The target is the EIIA component of the ascorbate-specific phosphotransferase system (PTS) of Paenibacillus larvae, or possibly one domain of it. The binder is a nanobody, modelled against a site where a long loop lies alongside strand residues and a partly hydrophobic helix face.

Target sequence: MLLTAIELTVPIPIPVIRVSPLLSAEDQEKIAAFLGQPVISQDTGADTIQTVNRIMRVVDQHAVIQDRNRLLEELLLLFEGGNSHEDNVPALTELLPLRSICLAANPGSWEDAMRKGNALLRERGLTSMQYEEKLIEMVRTQKHHFIISEGVVFPHASMEDGVYQTGLSLITFKEPLPFGPSGHPVWLMITLAATDKQRHIKALSILLDILNDPELVAKVKTVNQAELLWQWMKGKEGHP

Starting nanobody: EVQLVESGGGLVQAGGSLRLSCVASGISLDGNLNAWYRQPPGNERDWVATIIGSVTLYADSVKGRFTVSRDNAKNTLYLQMNSLEPEDTATYYCWDFRENIWGQGTLVTVSS

Structure prediction before any mutation:
């Protein structure tokens, strides 16, 4: 990623974010959104930005800066690394908010189920319509069935197929859904949008831990309020 | 080139054991979700086991008899199969969640 305060006239093969020279609060939000991280509280972010700006002023007084935008990026990453947890991987409920949970769905087809799961991601701005179309085509042509546990399907494709930010949606079905051309019965669909290889791993581990316990599976199958399920999942990620 | 290669299949007597290996190249298995599937003769491909980090899940038909594991230093996924039954006869495939890629399979035949 390149942070720049100038308009570039030559295409660069890496992501470019244009910022003001003083790195405003708006610029901080752009950087946070691009990195796939939640916006940190104003107080925390403001302290970091003020420190970086003071460092930049001191450097300007004593040296000639070859690449101001790159220096800013590296300083911001240094302070985030020094002040953040060593493993800054989102927990399950950070990637799966209450509004992305749909319980006891009764779709007319497995395609409709997939459209619903993708719509929950698209309404959050995480994916494009092309991502939905890609996932449905992968299942329809039997390239992938995405089953990774008894009656559980995890549709996912590449970031290049239309993912803007990492996130999950979760749908349980009122009746086991015949999924794909082969009609395997599915009771749970978790649609994944992933921007990299790491941000979703903790969330998937928690989900698979739940799926590995028959009592917990029975609870997920019978819960009828998305908030109760969400609060329960939040409790699971907070206690070892 | 991204590739998964299974090995270790063969003919074994009922009650015997086999250990399957899946060597990955072009991708790292570390921190990823991987799984084993099997396709019995004339049937659809069935899920067998999943691993992510220290978490493992098993199909009811193999629970207690099969163990999935991963050696990240060797970039290899394993399936230890004990107390084999004739119903375990199948071509076994490893699979990578992130790349959504299959190996070519290794045949396991369990004779009574």
């Amino acid at each position: 990623m390149l942070l720049t305060a100038i308009e570039l006239t030559v295409p660069i093969p890496i992501p470019v974010i244009r910022v003001s020279p003083l790195l405003s609060a708006e610029d901080q939000e752009k950087i946070a959104a691009f990195l796939g991280q939640p916006v940190i509280s104003q107080d925390t972010g403001a302290d970091t930005i003020q420190t970086v700006n003071r460092i930049m002023r001191v450097v300007d007084q004593h040296a000639v800066i070859q690449d101001r935008n790159r220096l800013l990026e590296e300083l911001l990453l240094l302070f985030e690394g020094g002040n953040s947890h060593e493993d800054n991987v989102p927990a399950l409920t950070e990637l799966l908010p209450l509004r992305s949970i749909c319980l006891a769905a009764n779709p007319g087809s497995w395609e409709d189920a997939m459209r619903k799961g993708n719509a929950l991601l698209r309404e959050r701005g995480l994916t494009s319509m092309q991502y939905e179309e890609k996932l449905i085509e992968m299942v329809r042509t039997q390239k992938h069935h995405f089953i990774i546990s008894e009656g559980v399907v995890f549709p996912h494709a590449s970031m290049e197929d239309g993912v803007y930010q990492t996130g999950l949606s979760l749908i349980t079905f009122k009746e086991p859904l015949p999924f794909g051309p082969s009609g395997h019965p599915v009771w749970l669909m978790i649609t994944l949008a992933a921007t990299d290889k790491q941000r979703h791993i903790k969330a998937l581990s928690i989900l698979l831990d739940i799926l590995n316990d028959p009592e917990l599976v029975a609870k997920v199958k019978t819960v009828n309020q998305a908030e109760l399920l969400w609060q329960w999942m939040k409790g699971k990620e907070g206690h070892p | 080139e991204v590739q998964l290669v299974e090995s270790g299949g063969g003919l074994v007597q009922a009650g015997g054991s086999l250990r399957l290996s899946c060597v990955a190249s072009g991708i790292s298995l570390d921190g990823n979700l991987n799984a084993w599937y099997r396709q019995p003769p004339g049937n659809e491909r069935d899920w067998v086991a999943t691993i992510i980090g220290s978490v493992t899940l098993y199909a009811d038909s193999v629970k207690g008899r099969f163990t999935v594991s991963r050696d990240n230093a060797k970039n290899t996924l394993y399936l230890q199969m004990n107390s084999l039954e004739p119903e375990d006869t199948a071509t076994y495939y490893c699979w990578d969640f992130r790349e959504n890629i299959w190996g070519q399979g290794t045949l396991v035949t369990v004779s009574s």

Numbering runs sequentially along each chain and follows no antibody scheme. Every structure here, and every gain, loss or lack of change in binding, is estimated by computation rather than measured.

At the start, the nanobody's CDR2 lies along the target helix from I201 to N212, while framework residues Y37 and W47 meet the target loop from H145 to E150. CDR3 reaches target H144, H156 and their surroundings. Each candidate adds a mutation to the parent sequence, meaning the best design so far, and is compared with it.

N100S, in CDR3, is expected to make a much weaker binder. N100 rests against target H144 and hydrogen-bonds to it. Serine still touches H144, bonds to it through the backbone and adds a bond to target H156, while binder I52 loses contact with target L204. These changes do not readily explain so large a drop.

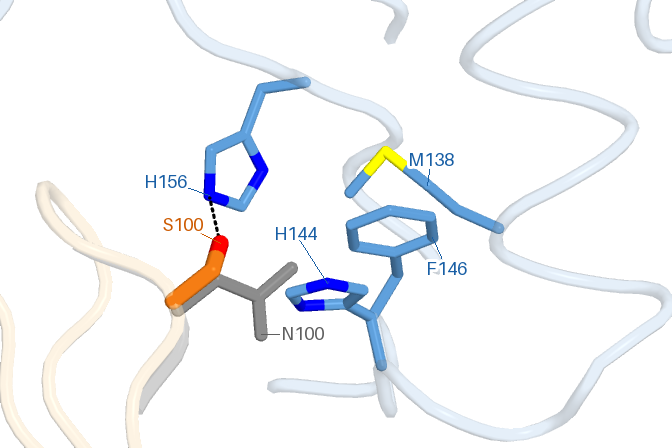
N100S near target M138, H144, F146 and H156, with the old side chain in gray, the new one in orange and target residues in blue. In every panel, a dashed line is a polar contact in that particular model; the text goes by what most predictions agree on, which may be fewer bonds.

With S54D in CDR2, the candidate is expected to be a weaker binder. Neither serine nor aspartate keeps a consistent contact with the target, so direct interactions offer no explanation.

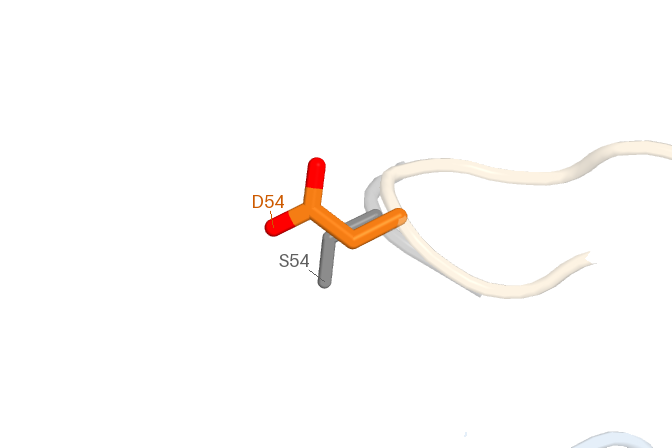
S54D, with no target residue near enough to be drawn.

The CDR2 mutation L57Y gives what is expected to be a much weaker binder. Leucine sits against target L208, L211 and N212. Tyrosine instead meets target S149 and hydrogen-bonds to the L208 backbone, while binder L33 and V55 both lose their packing against L208. The larger ring probably shifts the nanobody on the helix.

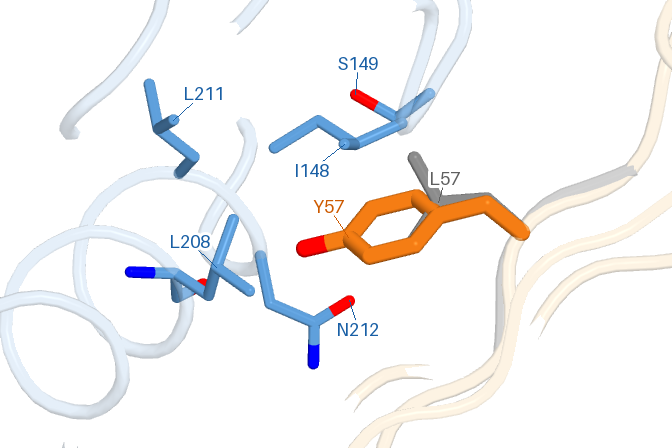
L57Y near target I148, S149, L208, L211 and N212, with the old binder overlaid on the new pose.

A much weaker binder is expected from F97V, in CDR3. Phenylalanine nestles among target F154, H156, L192 and L204, and its backbone hydrogen-bonds to H156. With valine, the nanobody cannot be placed reliably on the target. A short, branched side chain may leave this largely hydrophobic pocket underfilled.

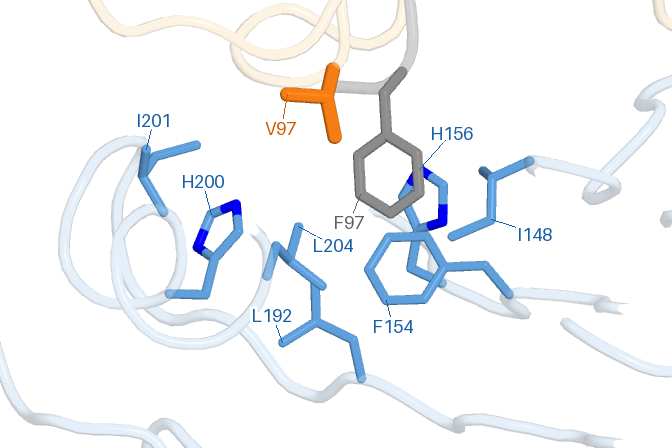
F97V among target I148, F154, H156, L192 and L204.

The candidate carrying R98M in CDR3 is expected to be a stronger binder. Arginine lies against target K197, whereas methionine settles against target H200. Elsewhere, binder W47 gains contact with target I147 and binder L33 loses target L208. Removing a positive charge beside a lysine, while keeping a long side chain for packing, plausibly accounts for the gain. R98M joins the parent sequence.

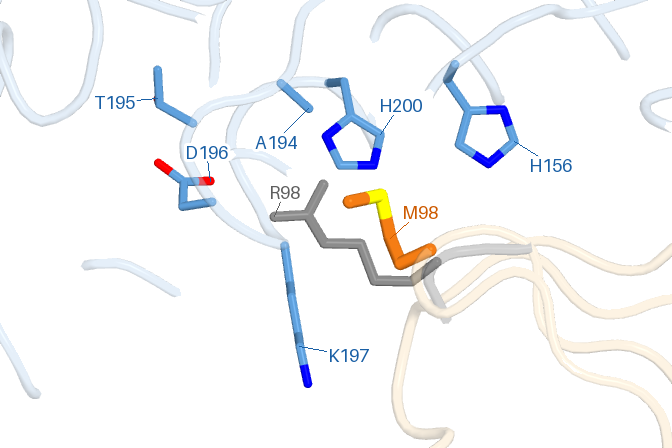
R98M beside target H156, D196, K197 and H200.

T50K, in CDR2, is expected to produce a much weaker binder. Threonine hydrogen-bonds to the backbone of target I148, and the lysine variant yields no dependable model of the complex. There may be too little room beside the loop for a long, charged side chain.

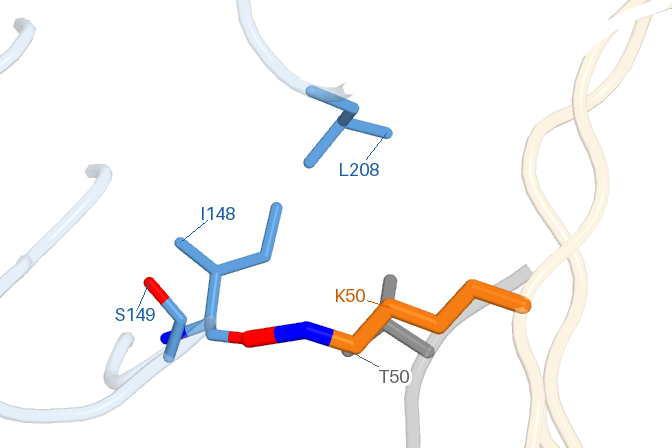
T50K next to target I148, S149 and L208.

After G31N in CDR1, the nanobody is expected to bind about as well as the parent sequence. Glycine only grazes target I201, and asparagine brushes target Q198 and I201 just as lightly. The mutation is not kept.

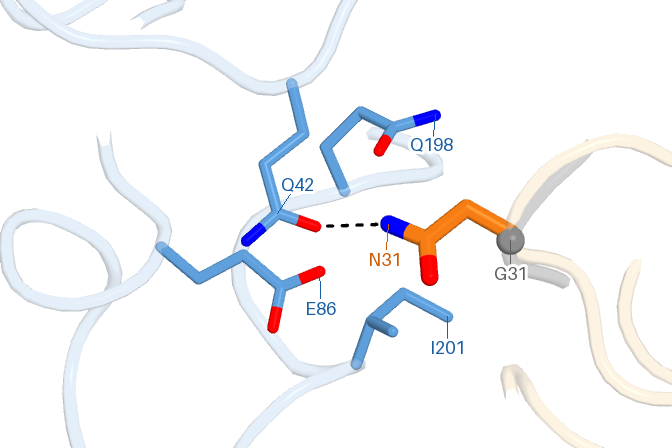
G31N with target Q42, E86, Q198 and I201.

I52Y, in CDR2, is expected to make a stronger binder. Isoleucine lies against target I201, L204, S205 and L208. Tyrosine keeps the packing with the last three and hydrogen-bonds to the I201 backbone. Binder L33 also gains target L204 and L208, and binder E44 reaches target S182, although binder T56 loses its backbone bond to target N212. A ring that covers the helix and offers a hydroxyl seems to suit this surface. The parent sequence now carries I52Y and R98M.

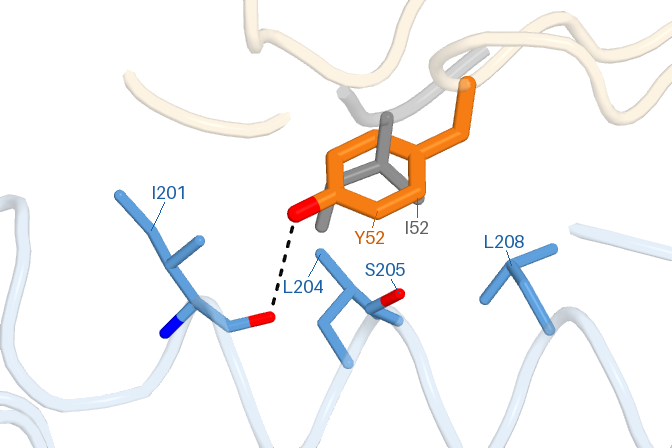
I52Y against target I201, L204, S205 and L208.

With F97L, the candidate is expected to be a much weaker binder. In the parent sequence, F97 touches target I148, F154, H156, L192 and L204. Leucine retains F154, H156 and the backbone hydrogen bond, but misses the aliphatic residues, and binder N100 loses a bond to the H156 backbone. Hydrophobicity alone appears insufficient without the reach and flat shape of the ring.

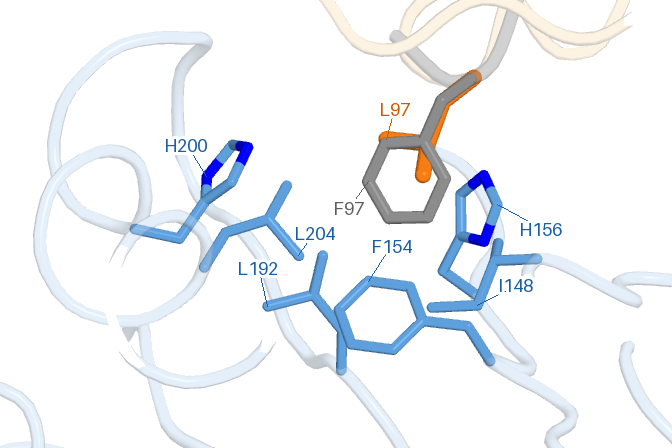
F97L among target I148, F154, H156, L192 and L204.

Y58Q, in CDR2, leaves expected binding essentially unchanged. Tyrosine only skims target E150, and glutamine has no lasting contact, though binder D60 now rests against E150. The parent sequence keeps Y58.

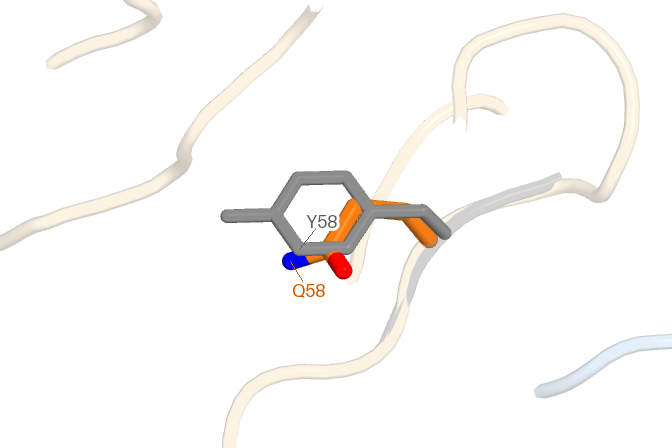
Y58Q, with no target residue within drawing range.

The T50R candidate is expected to be a much weaker binder. Arginine preserves threonine's hydrogen bond to the target I148 backbone, lies against that residue and adds a bond to target N212. However, binder L33 loses target I148 and L204, and binder W47 trades its packing against target I147 for a bond to the I148 backbone. As with lysine, a long cationic side chain may crowd the interface, and extra hydrogen bonds do not seem to repay the lost packing.

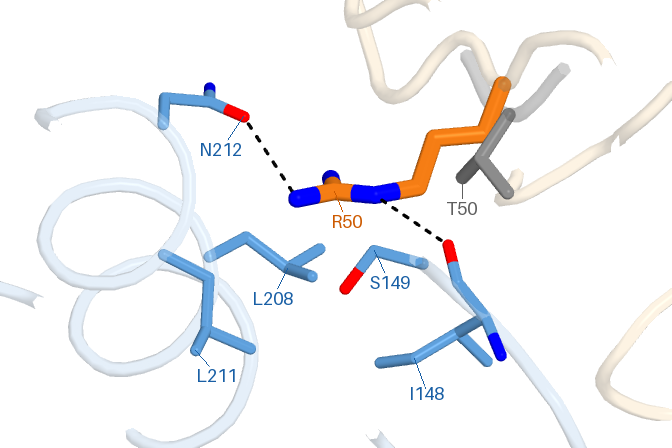
T50R near target I148, S149, L208, L211 and N212.

A weaker binder is expected from F97H. Histidine keeps phenylalanine's packing and backbone bond with target H156 and adds a hydrogen bond to target H200, but gives up target I148, F154, L192 and L204. Binder Y52 also loses its bond to target I201. The polar ring appears to favor a polar partner over the hydrophobic lining.

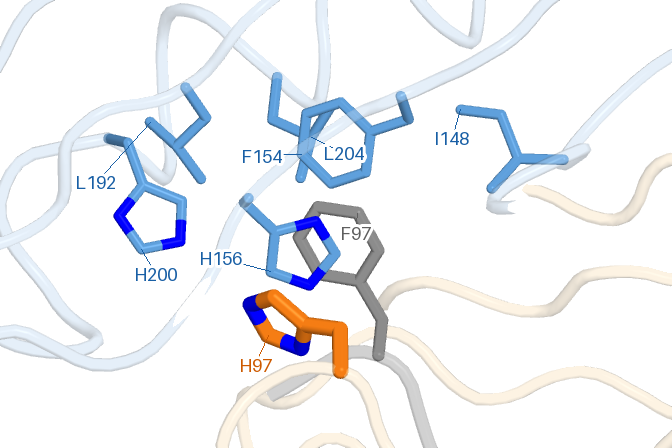
F97H with target F154, H156, L192, H200 and L204.

E99D, in CDR3, is expected to give a binder of similar strength. Both glutamate and aspartate form a salt bridge with target K197, so the pairing seems to tolerate a shorter side chain. E99 stays in the parent sequence.

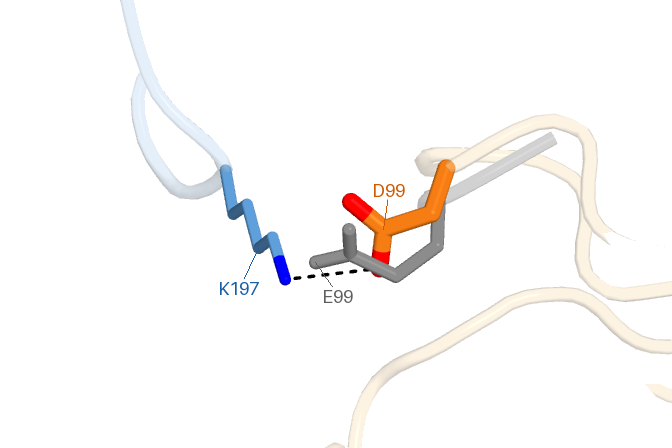
E99D beside target K197.

F97Y is expected to yield a much weaker binder. Tyrosine touches target H156 and hydrogen-bonds to target H200, but loses phenylalanine's other packing and its backbone bond. Binder L33 comes away from target I148 and L208, and binder Y52 loses its bond to target I201, while framework residues E44 and R45 gain contacts. The added hydroxyl probably fits poorly in the hydrophobic pocket and redirects the ring.

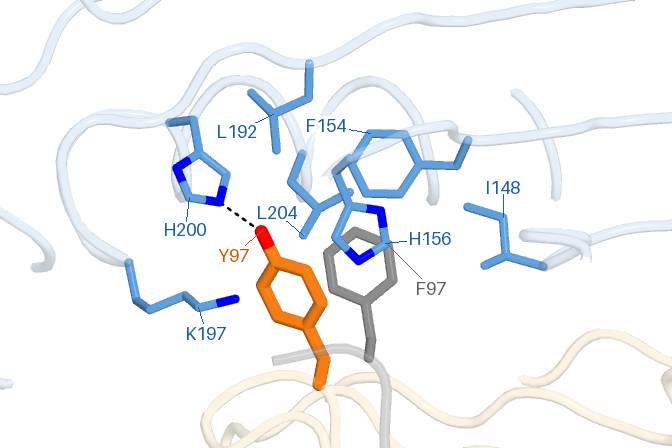
F97Y among target I148, F154, H156, L192, H200 and L204.

With Y58F, binding is expected to stay about level. Removing the hydroxyl costs only a glancing contact with target E150, and phenylalanine finds no stable partner. The parent sequence is unchanged.

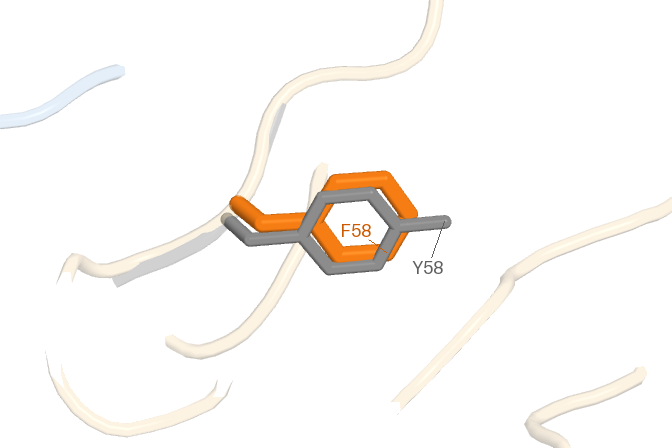
Y58F, with no target residue close enough to show.

The Y58L candidate is expected to be about as strong a binder as the parent sequence. Leucine makes no persistent contact in place of tyrosine's faint one with target E150, suggesting that the ring contributes little here. The mutation is not carried forward.

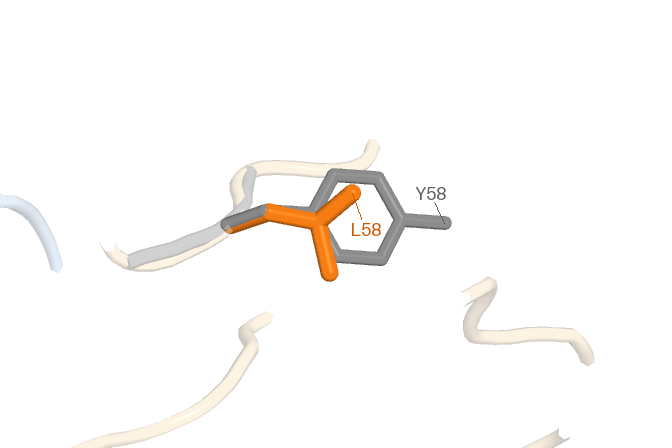
Y58L, with no target residue near enough to appear.

The best design overall combines I52Y and R98M. It is expected to be a much stronger binder than the starting nanobody, and its interface is modelled with confidence.

Final sequence: EVQLVESGGGLVQAGGSLRLSCVASGISLDGNLNAWYRQPPGNERDWVATIYGSVTLYADSVKGRFTVSRDNAKNTLYLQMNSLEPEDTATYYCWDFMENIWGQGTLVTVSS

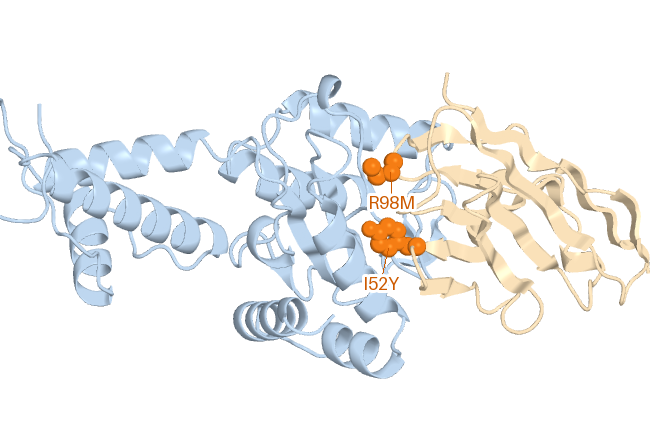
The whole final complex, with the target in pale blue, the binder in pale orange and the I52Y and R98M side chains as orange spheres.

Against this target, the predictions favor phenylalanine at binder position 97, filling the pocket of target I148, F154, H156, L192 and L204. Along the helix they favor tyrosine at 52, for packing plus a backbone hydrogen bond, and leucine at 57, with binder L33 and V55 adding hydrophobic contacts. Near target K197, uncharged methionine is preferred to arginine at 98, and either acidic residue serves at 99. The target loop is held by compact threonine at 50 and asparagine at 100, together with binder aromatics Y37, W47, W95 and W102, which were not varied.

Binder positions 31 and 58 tolerate the mutations tried, with no predicted benefit. The changes to avoid are smaller aliphatic residues or polar rings at 97, long positive side chains at 50, tyrosine at 57 and, for less clear reasons, serine at 100 and aspartate at 54. More broadly, the predictions favor a new hydrogen bond when the hydrophobic packing around it is preserved.